User: How does a small helical protein fit a site where greasy side chains lie among acidic ones? The target is a chordate Calmodulin-A-like protein, and the binder is an 84-residue minibinder.

Target: MAGTKGHASTDRLTEEQIAEYRQAFDMFDQNGDGHITTAELGNVLRALGQNPTDAELRDMIKKADVDGDGTTNFSEFLRLVSRKSTRENTEQELLDAFRAFDKDGNGYITKRELRHVMSSLGTELTEEELMKIIREADRDGDGQISYQEFVKAVAMK

Starting binder: SFRAIMKRKLKPAALNLARRLRAAANDDDDDDDDDDDEEIEESLKTLRAFLGLYLRLSDDDDDDVEFIRRIRRAIARVYKKRNR

Folding the sequences together gives this model.
């Protein structure tokens, strides 16, 4: 009789995720009073890996600043960041990752670029590993990975 | 597989990048403008991208909470220092 009912709540933030958000929030809570300024909201979000646009940030600030006093508390912050990490943030993260490998900016990652970037960061990819990466992503077999192939390969479970 | 290899390789790459970024942020001589700022921004953008990619490659049952926390602290420290 395994307790599988507890797994139905994984659609929400876990205690681990809440602790990480609190840790980021607290780094900007200079007074230790449980509030950050709305001016710092963008920096907290960026530390958590989000990339809000100016318009998104203004909307978040308006929603976070219920009293109009220019601050937000952790409960309000958590509600804002738990409501849909947007598709745009996810697409931007993937595009940024692709651009980190596509140094030439030509829209394709070669086997050589992939090896070079990872090697420059102290991580070796064997030839066998490189071939597996390229073959799984590269539909046309030319040894390159387009952005769309990259996105599909990341999503394929 | 693509996902398994990339997830395994991204973690040490991100940790190395975080260490480099932490060292740049901990340099207390006031030479953190100029070319250093451009390198820090590029490194920060890459580190955020690698963390985001790592998170996408992890299932719901992601397992390396300490790695994620370490990377996020490195990022947050840079943003905090550059504001003050």
């Amino acid at each position: 009789m395994a307790g599988t009912k507890g797994h139905a709540s994984t659609d929400r933030l876990t205690e681990e995720q809440i602790a990480e958000y609190r840790q980021a929030f607290d780094m900007f809570d200079q007074n230790g009073d449980g509030h950050i300024t709305t001016a710092e909201l963008g920096n907290v979000l960026r530390a958590l890996g989000q990339n809000p646009t100016d318009a998104e940030l203004r909307d978040m600030i308006k929603k976070a600043d219920v009293d109009g006093d220019g601050t937000t508390n952790f409960s309000e912050f958590l509600r804002l960041v738990s409501r849909k990490s947007t598709r745009e943030n996810t697409e931007q993260e993937l595009l940024d990752a692709f651009r980190a490998f596509d140094k030439d900016g030509n829209g394709y990652i070669t086997k050589r670029e992939l090896r070079h970037v990872m090697s420059s960061l102290g991580t070796e990819l064997t030839e066998e590993e490189l071939m597996k990466i390229i073959r799984e992503a590269d539909r046309d077999g030319d040894g390159q990975i387009s952005y769309q192939e990259f996105v599909k390969a990341v999503a394929m479970k | 597989s693509f996902r398994a290899i990339m997830k395994r390789k991204l973690k040490p790459a991100a940790l190395n990048l975080a260490r480099r970024l932490r060292a740049a942020a901990n340099d207390d001589d006031d030479d953190d403008d100029d070319d250093d700022d451009e390198e820090i921004e590029e490194s920060l953008k890459t580190l955020r991208a690698f963390l985001g990619l790592y998170l996408r490659l992890s299932d719901d049952d992601d397992d390396d909470v300490e790695f994620i926390r370490r990377i996020r602290r490195a990022i947050a420290r840079v943003y905090k220092k550059r504001n003050r």

Advisor: It has to shield nonpolar surface from water while leaving charged groups solvated or paired. All the structures here are computed, and every effect on binding is a judgment from a model's assessment of the interface, not a measurement.

User: What happens with A49→L in binder helix 2 and I75→L in helix 3?

Advisor: The candidate ranks far worse, so the starting binder stays. A49 rests against target D96 and A97, while leucine keeps only D96. Position 75 meets target A47 either way. Binder L51 gains contact with target G49, but binder M6 loses target F101 and I133. The larger residue at 49 may shift the helices, though neither change is tested alone.

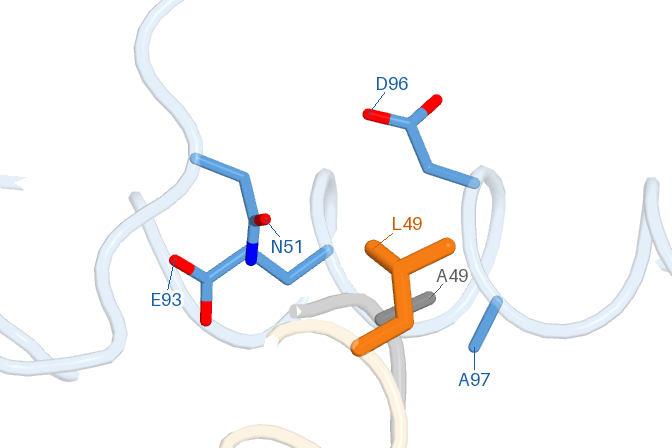
A49→L near target N51, E93, D96 and A97, with the old side chain gray, the new one orange and target residues blue. Only one of the repeated predictions is pictured each time, with dashes for its possible hydrogen bonds; only those that persist from model to model count as bonds in the text.

User: And F2→M in helix 1, with K45→R in helix 2?

Advisor: This pair is predicted to weaken binding and is dropped. The F2 ring lies among target I133, E136, A137, F150, A153 and V154. Methionine keeps the backbone hydrogen bond to E136 but loses A137, F150 and V154, so it probably fills this hydrophobic pocket less well. K45 only grazes target D96, and arginine finds no lasting partner.

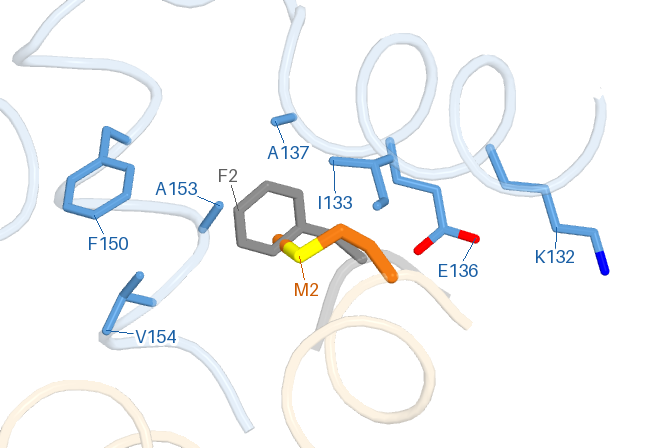
F2→M beside target I133, E136, A137, F150, A153 and V154.

User: How about R8→H in helix 1 and D59→E in a loop?

Advisor: The ranking hardly moves, and neither is kept. Histidine, shorter and mostly neutral, gives up the salt bridge from R8 to target E129. Position 59 loses a faint contact with target K157. The bridge may be dispensable because binder K9 also pairs with E129.

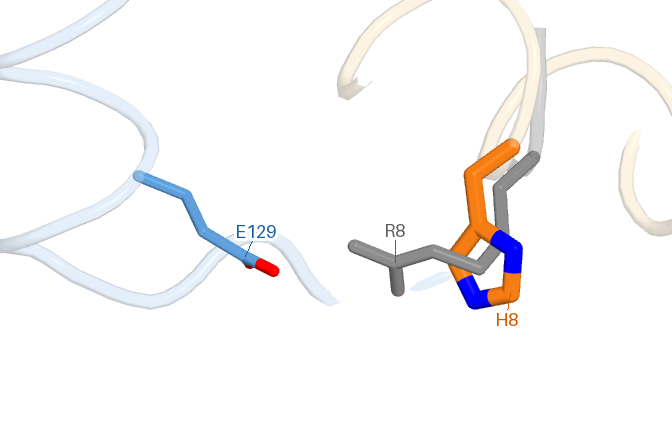
R8→H near target E129.

User: What do M6→F in helix 1 and L53→E in helix 2 do?

Advisor: The modelled interface deteriorates sharply, and the candidate is set aside. M6 sits against target F101 and I133, and L53 against target A97, F150 and V154. The new binder cannot be placed reliably, so its contacts are unknown. Burying a carboxylate among nonpolar groups should be costly, but a rigid ring at 6 could also fit badly.

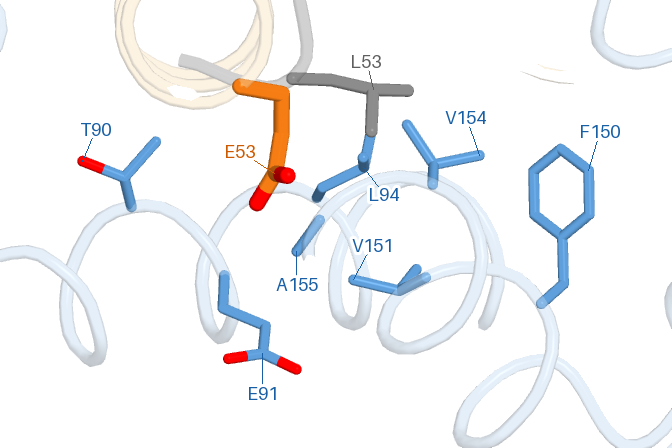
L53→E with target residues including L94, F150, V154 and A155.

User: What if K45→R comes with R20→M in helix 1?

Advisor: Predicted binding is essentially unchanged, so the starting binder remains. Methionine cannot replace the hydrogen bond from R20 to the backbone of target S120, and R45 again has no stable contact. That bond seems expendable. The apparent tolerance of R45 also points toward F2→M as the cause of the earlier decline.

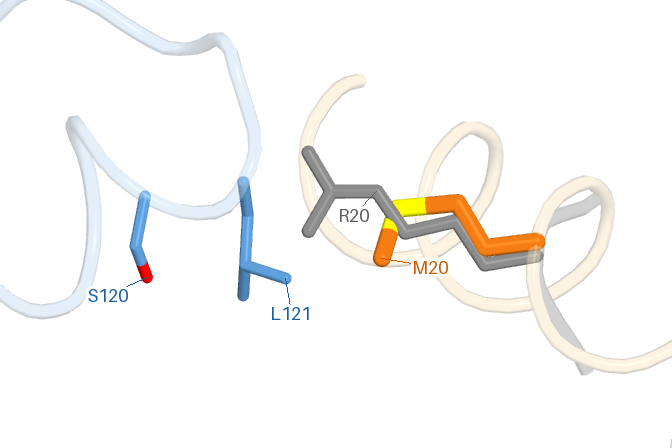
R20→M near target S120 and L121.

User: How do R22→L in helix 1 and G52→N in helix 2 fare?

Advisor: They outperform the start in silico, giving a new best design so far. Position 22 has no regular target contact in either form. G52 just brushes target E93, whereas asparagine rests against E93 and G49 and hydrogen-bonds to the G49 backbone. Binder R48 loses its bond to the backbone of target Q50, but binder R56 gains a hydrogen bond to target T90 and a salt bridge to E93. The amide plausibly fills a polar gap, although L22 may contribute indirectly.

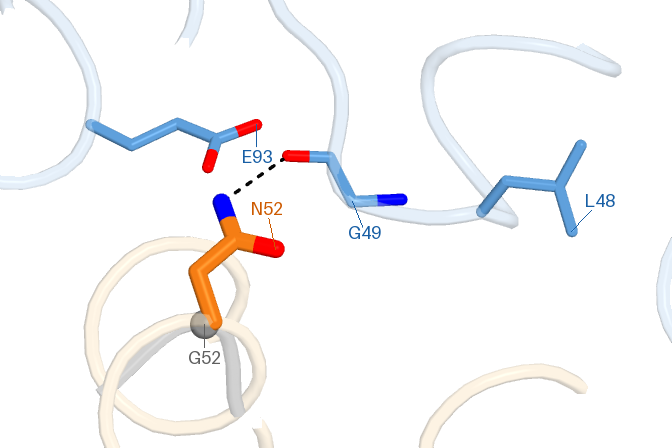
G52→N beside target L48, G49 and E93.

User: Building on that, what about S1→H at the N-terminus and R72→Y in helix 3?

Advisor: This candidate ranks worse and is not carried forward. Where serine skims target E136, histidine makes a backbone hydrogen bond to it and leans on target K132. Tyrosine, however, forfeits the salt bridge from R72 to target E20 and scarcely reaches target L48. The hydrogen bond from binder N52 disappears too. Losing the positive charge at 72 is a likely cause.

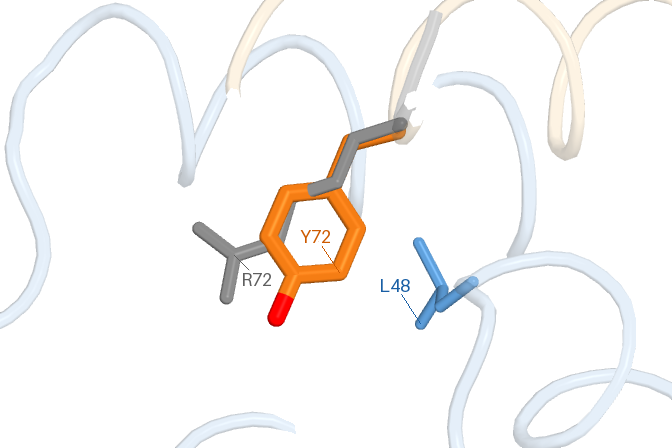
R72→Y near target L48, with the old binder laid onto the new pose.

User: What comes of P12→K and A13→I, both in helix 1?

Advisor: Binding is predicted to weaken greatly, so both are discarded. P12 lightly touches target L121 and T123, while A13 nestles against L121 and makes a backbone hydrogen bond to T123. No dependable pose emerges afterward. Branched isoleucine may be too bulky for so close an approach, though the lysine could also matter.

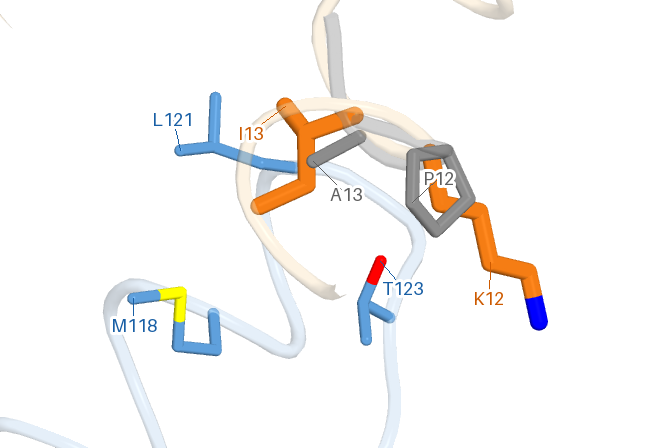
A13→I and P12→K near target M118, L121 and T123.

User: And L55→R with R56→H, in helix 2?

Advisor: The modelled interface improves, making this the best design so far. L55 has no consistent target contact, but arginine there forms a salt bridge with target E93. Histidine at 56 gives up its predecessor's bridge to E93 and hydrogen bond to T90. Instead it hydrogen-bonds to E93 and lies against target T90 and L94. Binder A13 also reaches target M118. The pair seems to divide the work, one supplying charge and the other a compact polar ring.

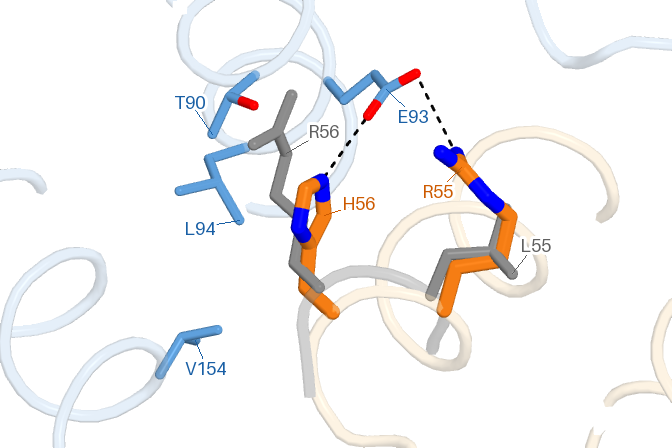
R56→H and L55→R beside target T90, E93, L94 and V154.

User: What about R72→K and R77→I in helix 3?

Advisor: The candidate ranks about level and is not adopted. Lysine preserves the salt bridge to target E20, touching target L48 in place of A47. Isoleucine meets target M27, where R77 has no steady partner, but brings no net gain. Compared with the tyrosine result, this suggests that charge matters at 72 more than exact shape.

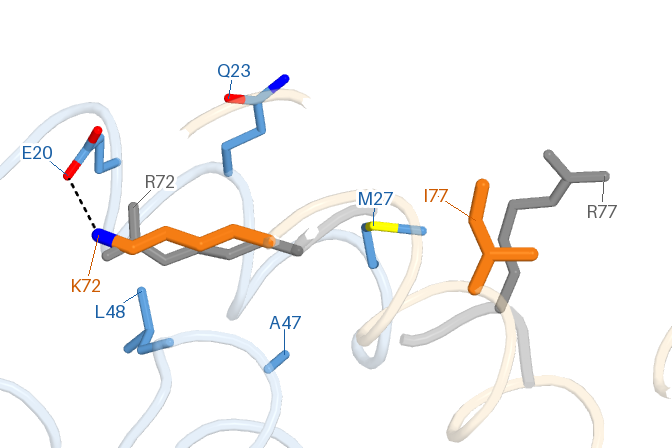
R72→K and R77→I near target E20, M27, A47 and L48.

User: How does P12→I in helix 1 do with D30→A in a loop?

Advisor: There is little difference in silico, so the best design so far stands. Isoleucine sits more fully against target T123 than proline does, and position 30 makes no lasting contact either way. Binder M6 and K9 gain target M118, while A13 loses M118 and its hydrogen bond to T123, so gains and losses may cancel. Proline is evidently not required at 12.

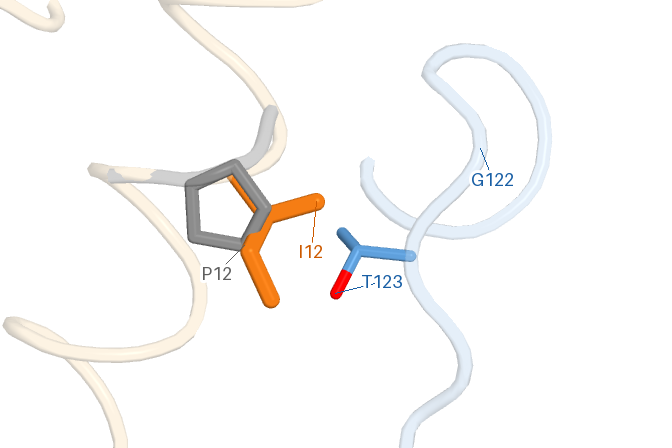
P12→I beside target G122 and T123.

User: What follows from K80→Y and N83→S in helix 3?

Advisor: The modelled interface holds steady, and neither change stays. K80 hydrogen-bonds to the backbone of target M27 and lies against F28. Tyrosine keeps F28 and bonds to target Q30 instead, apparently an even trade. Position 83 only skims target N43 with either side chain.

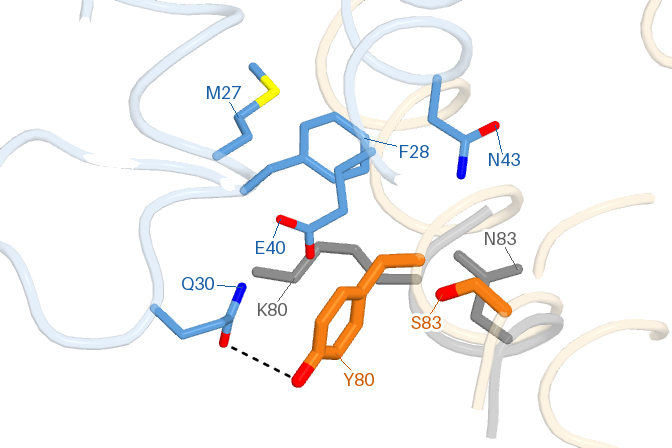
K80→Y and N83→S near target M27, F28, Q30 and N43.

User: And K80→Y with the loop change D29→E?

Advisor: Again the ranking is much the same, and the candidate is left behind. Tyrosine repeats its exchange of target M27 for Q30, and neither acid at 29 engages the target. Position 80 appears to accept either side chain, as each can cover target F28 and offer a hydrogen bond.

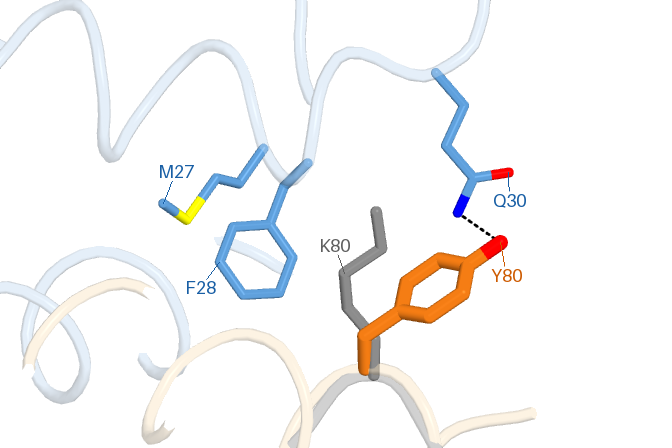
K80→Y beside target M27, F28 and Q30.

User: What do L53→Q and R55→W in helix 2 bring?

Advisor: The candidate underperforms badly in silico and is rejected. L53 contacts target A97, F150 and V154, and R55 pairs with target E93, but the new binder has no trustworthy placement. Glutamine is uncharged, so together with the glutamate result this suggests that polarity itself is unwelcome at 53. Tryptophan also removes the charge at 55 and may share the blame.

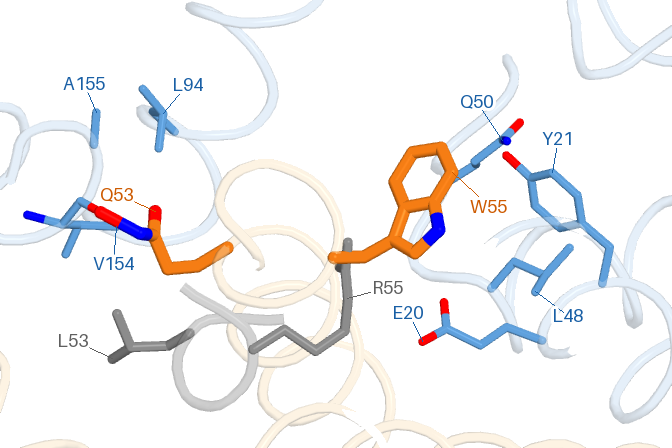
L53→Q and R55→W with target residues including L48, L94, V154 and A155.

User: How about N16→L in helix 1 and R48→S in helix 2?

Advisor: Predicted binding stays about the same, so these are not kept. Leucine swaps a hydrogen bond to the backbone of target L121 for nonpolar contact with that residue. Serine still touches target G49 but loses the hydrogen bond to target N51. It also removes a positive charge close to target R46, and that relief may offset the loss.

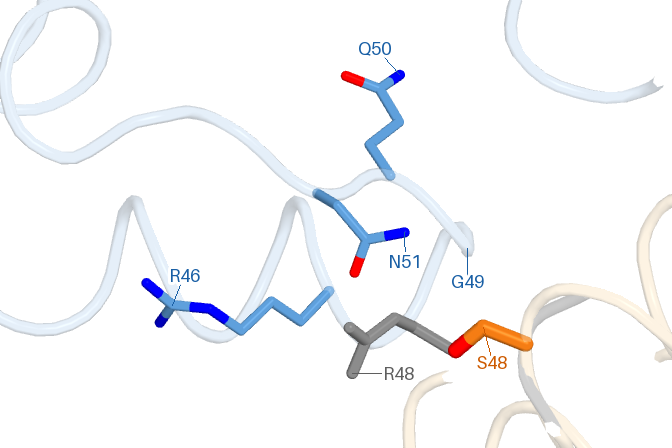
R48→S near target R46, G49, Q50 and N51.

User: Which design is best overall?

Advisor: The one carrying R22→L, G52→N, L55→R and R56→H. It ranks better than the start, and its interface is predicted with confidence.

Final binder: SFRAIMKRKLKPAALNLARRLLAAANDDDDDDDDDDDEEIEESLKTLRAFLNLYRHLSDDDDDDVEFIRRIRRAIARVYKKRNR

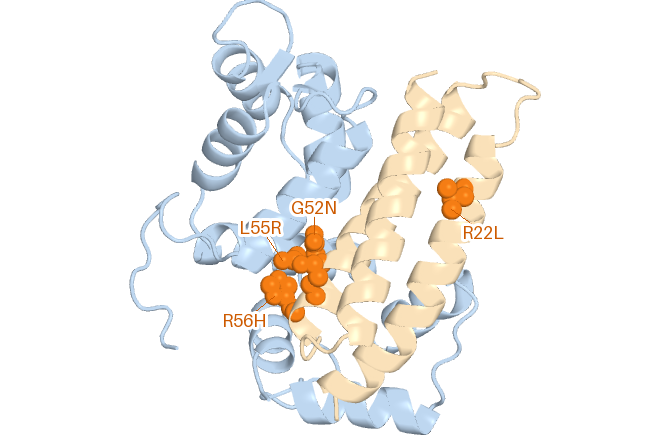
The final complex, with the target pale blue, the binder pale orange and side chains that differ from the start as orange spheres.

User: So what does this target want from a binder?

Advisor: The predictions favor a nonpolar core, with binder F2 and L53 against target F150 and V154, and binder M6 and F50 against target F101. Around target E93 they favor polar partners: an amide at 52, a positive charge at 55 and histidine at 56. A positive residue at 72 suits target E20. Binder positions 8, 16, 20, 48 and 80 look more forgiving.

Since every change comes in a pair, these assignments are inferences. The predictions argue against a polar residue at 53, giving up the ring at 2 or the charge at 72, and adding bulk at the close-fitting alanines 13 and 49.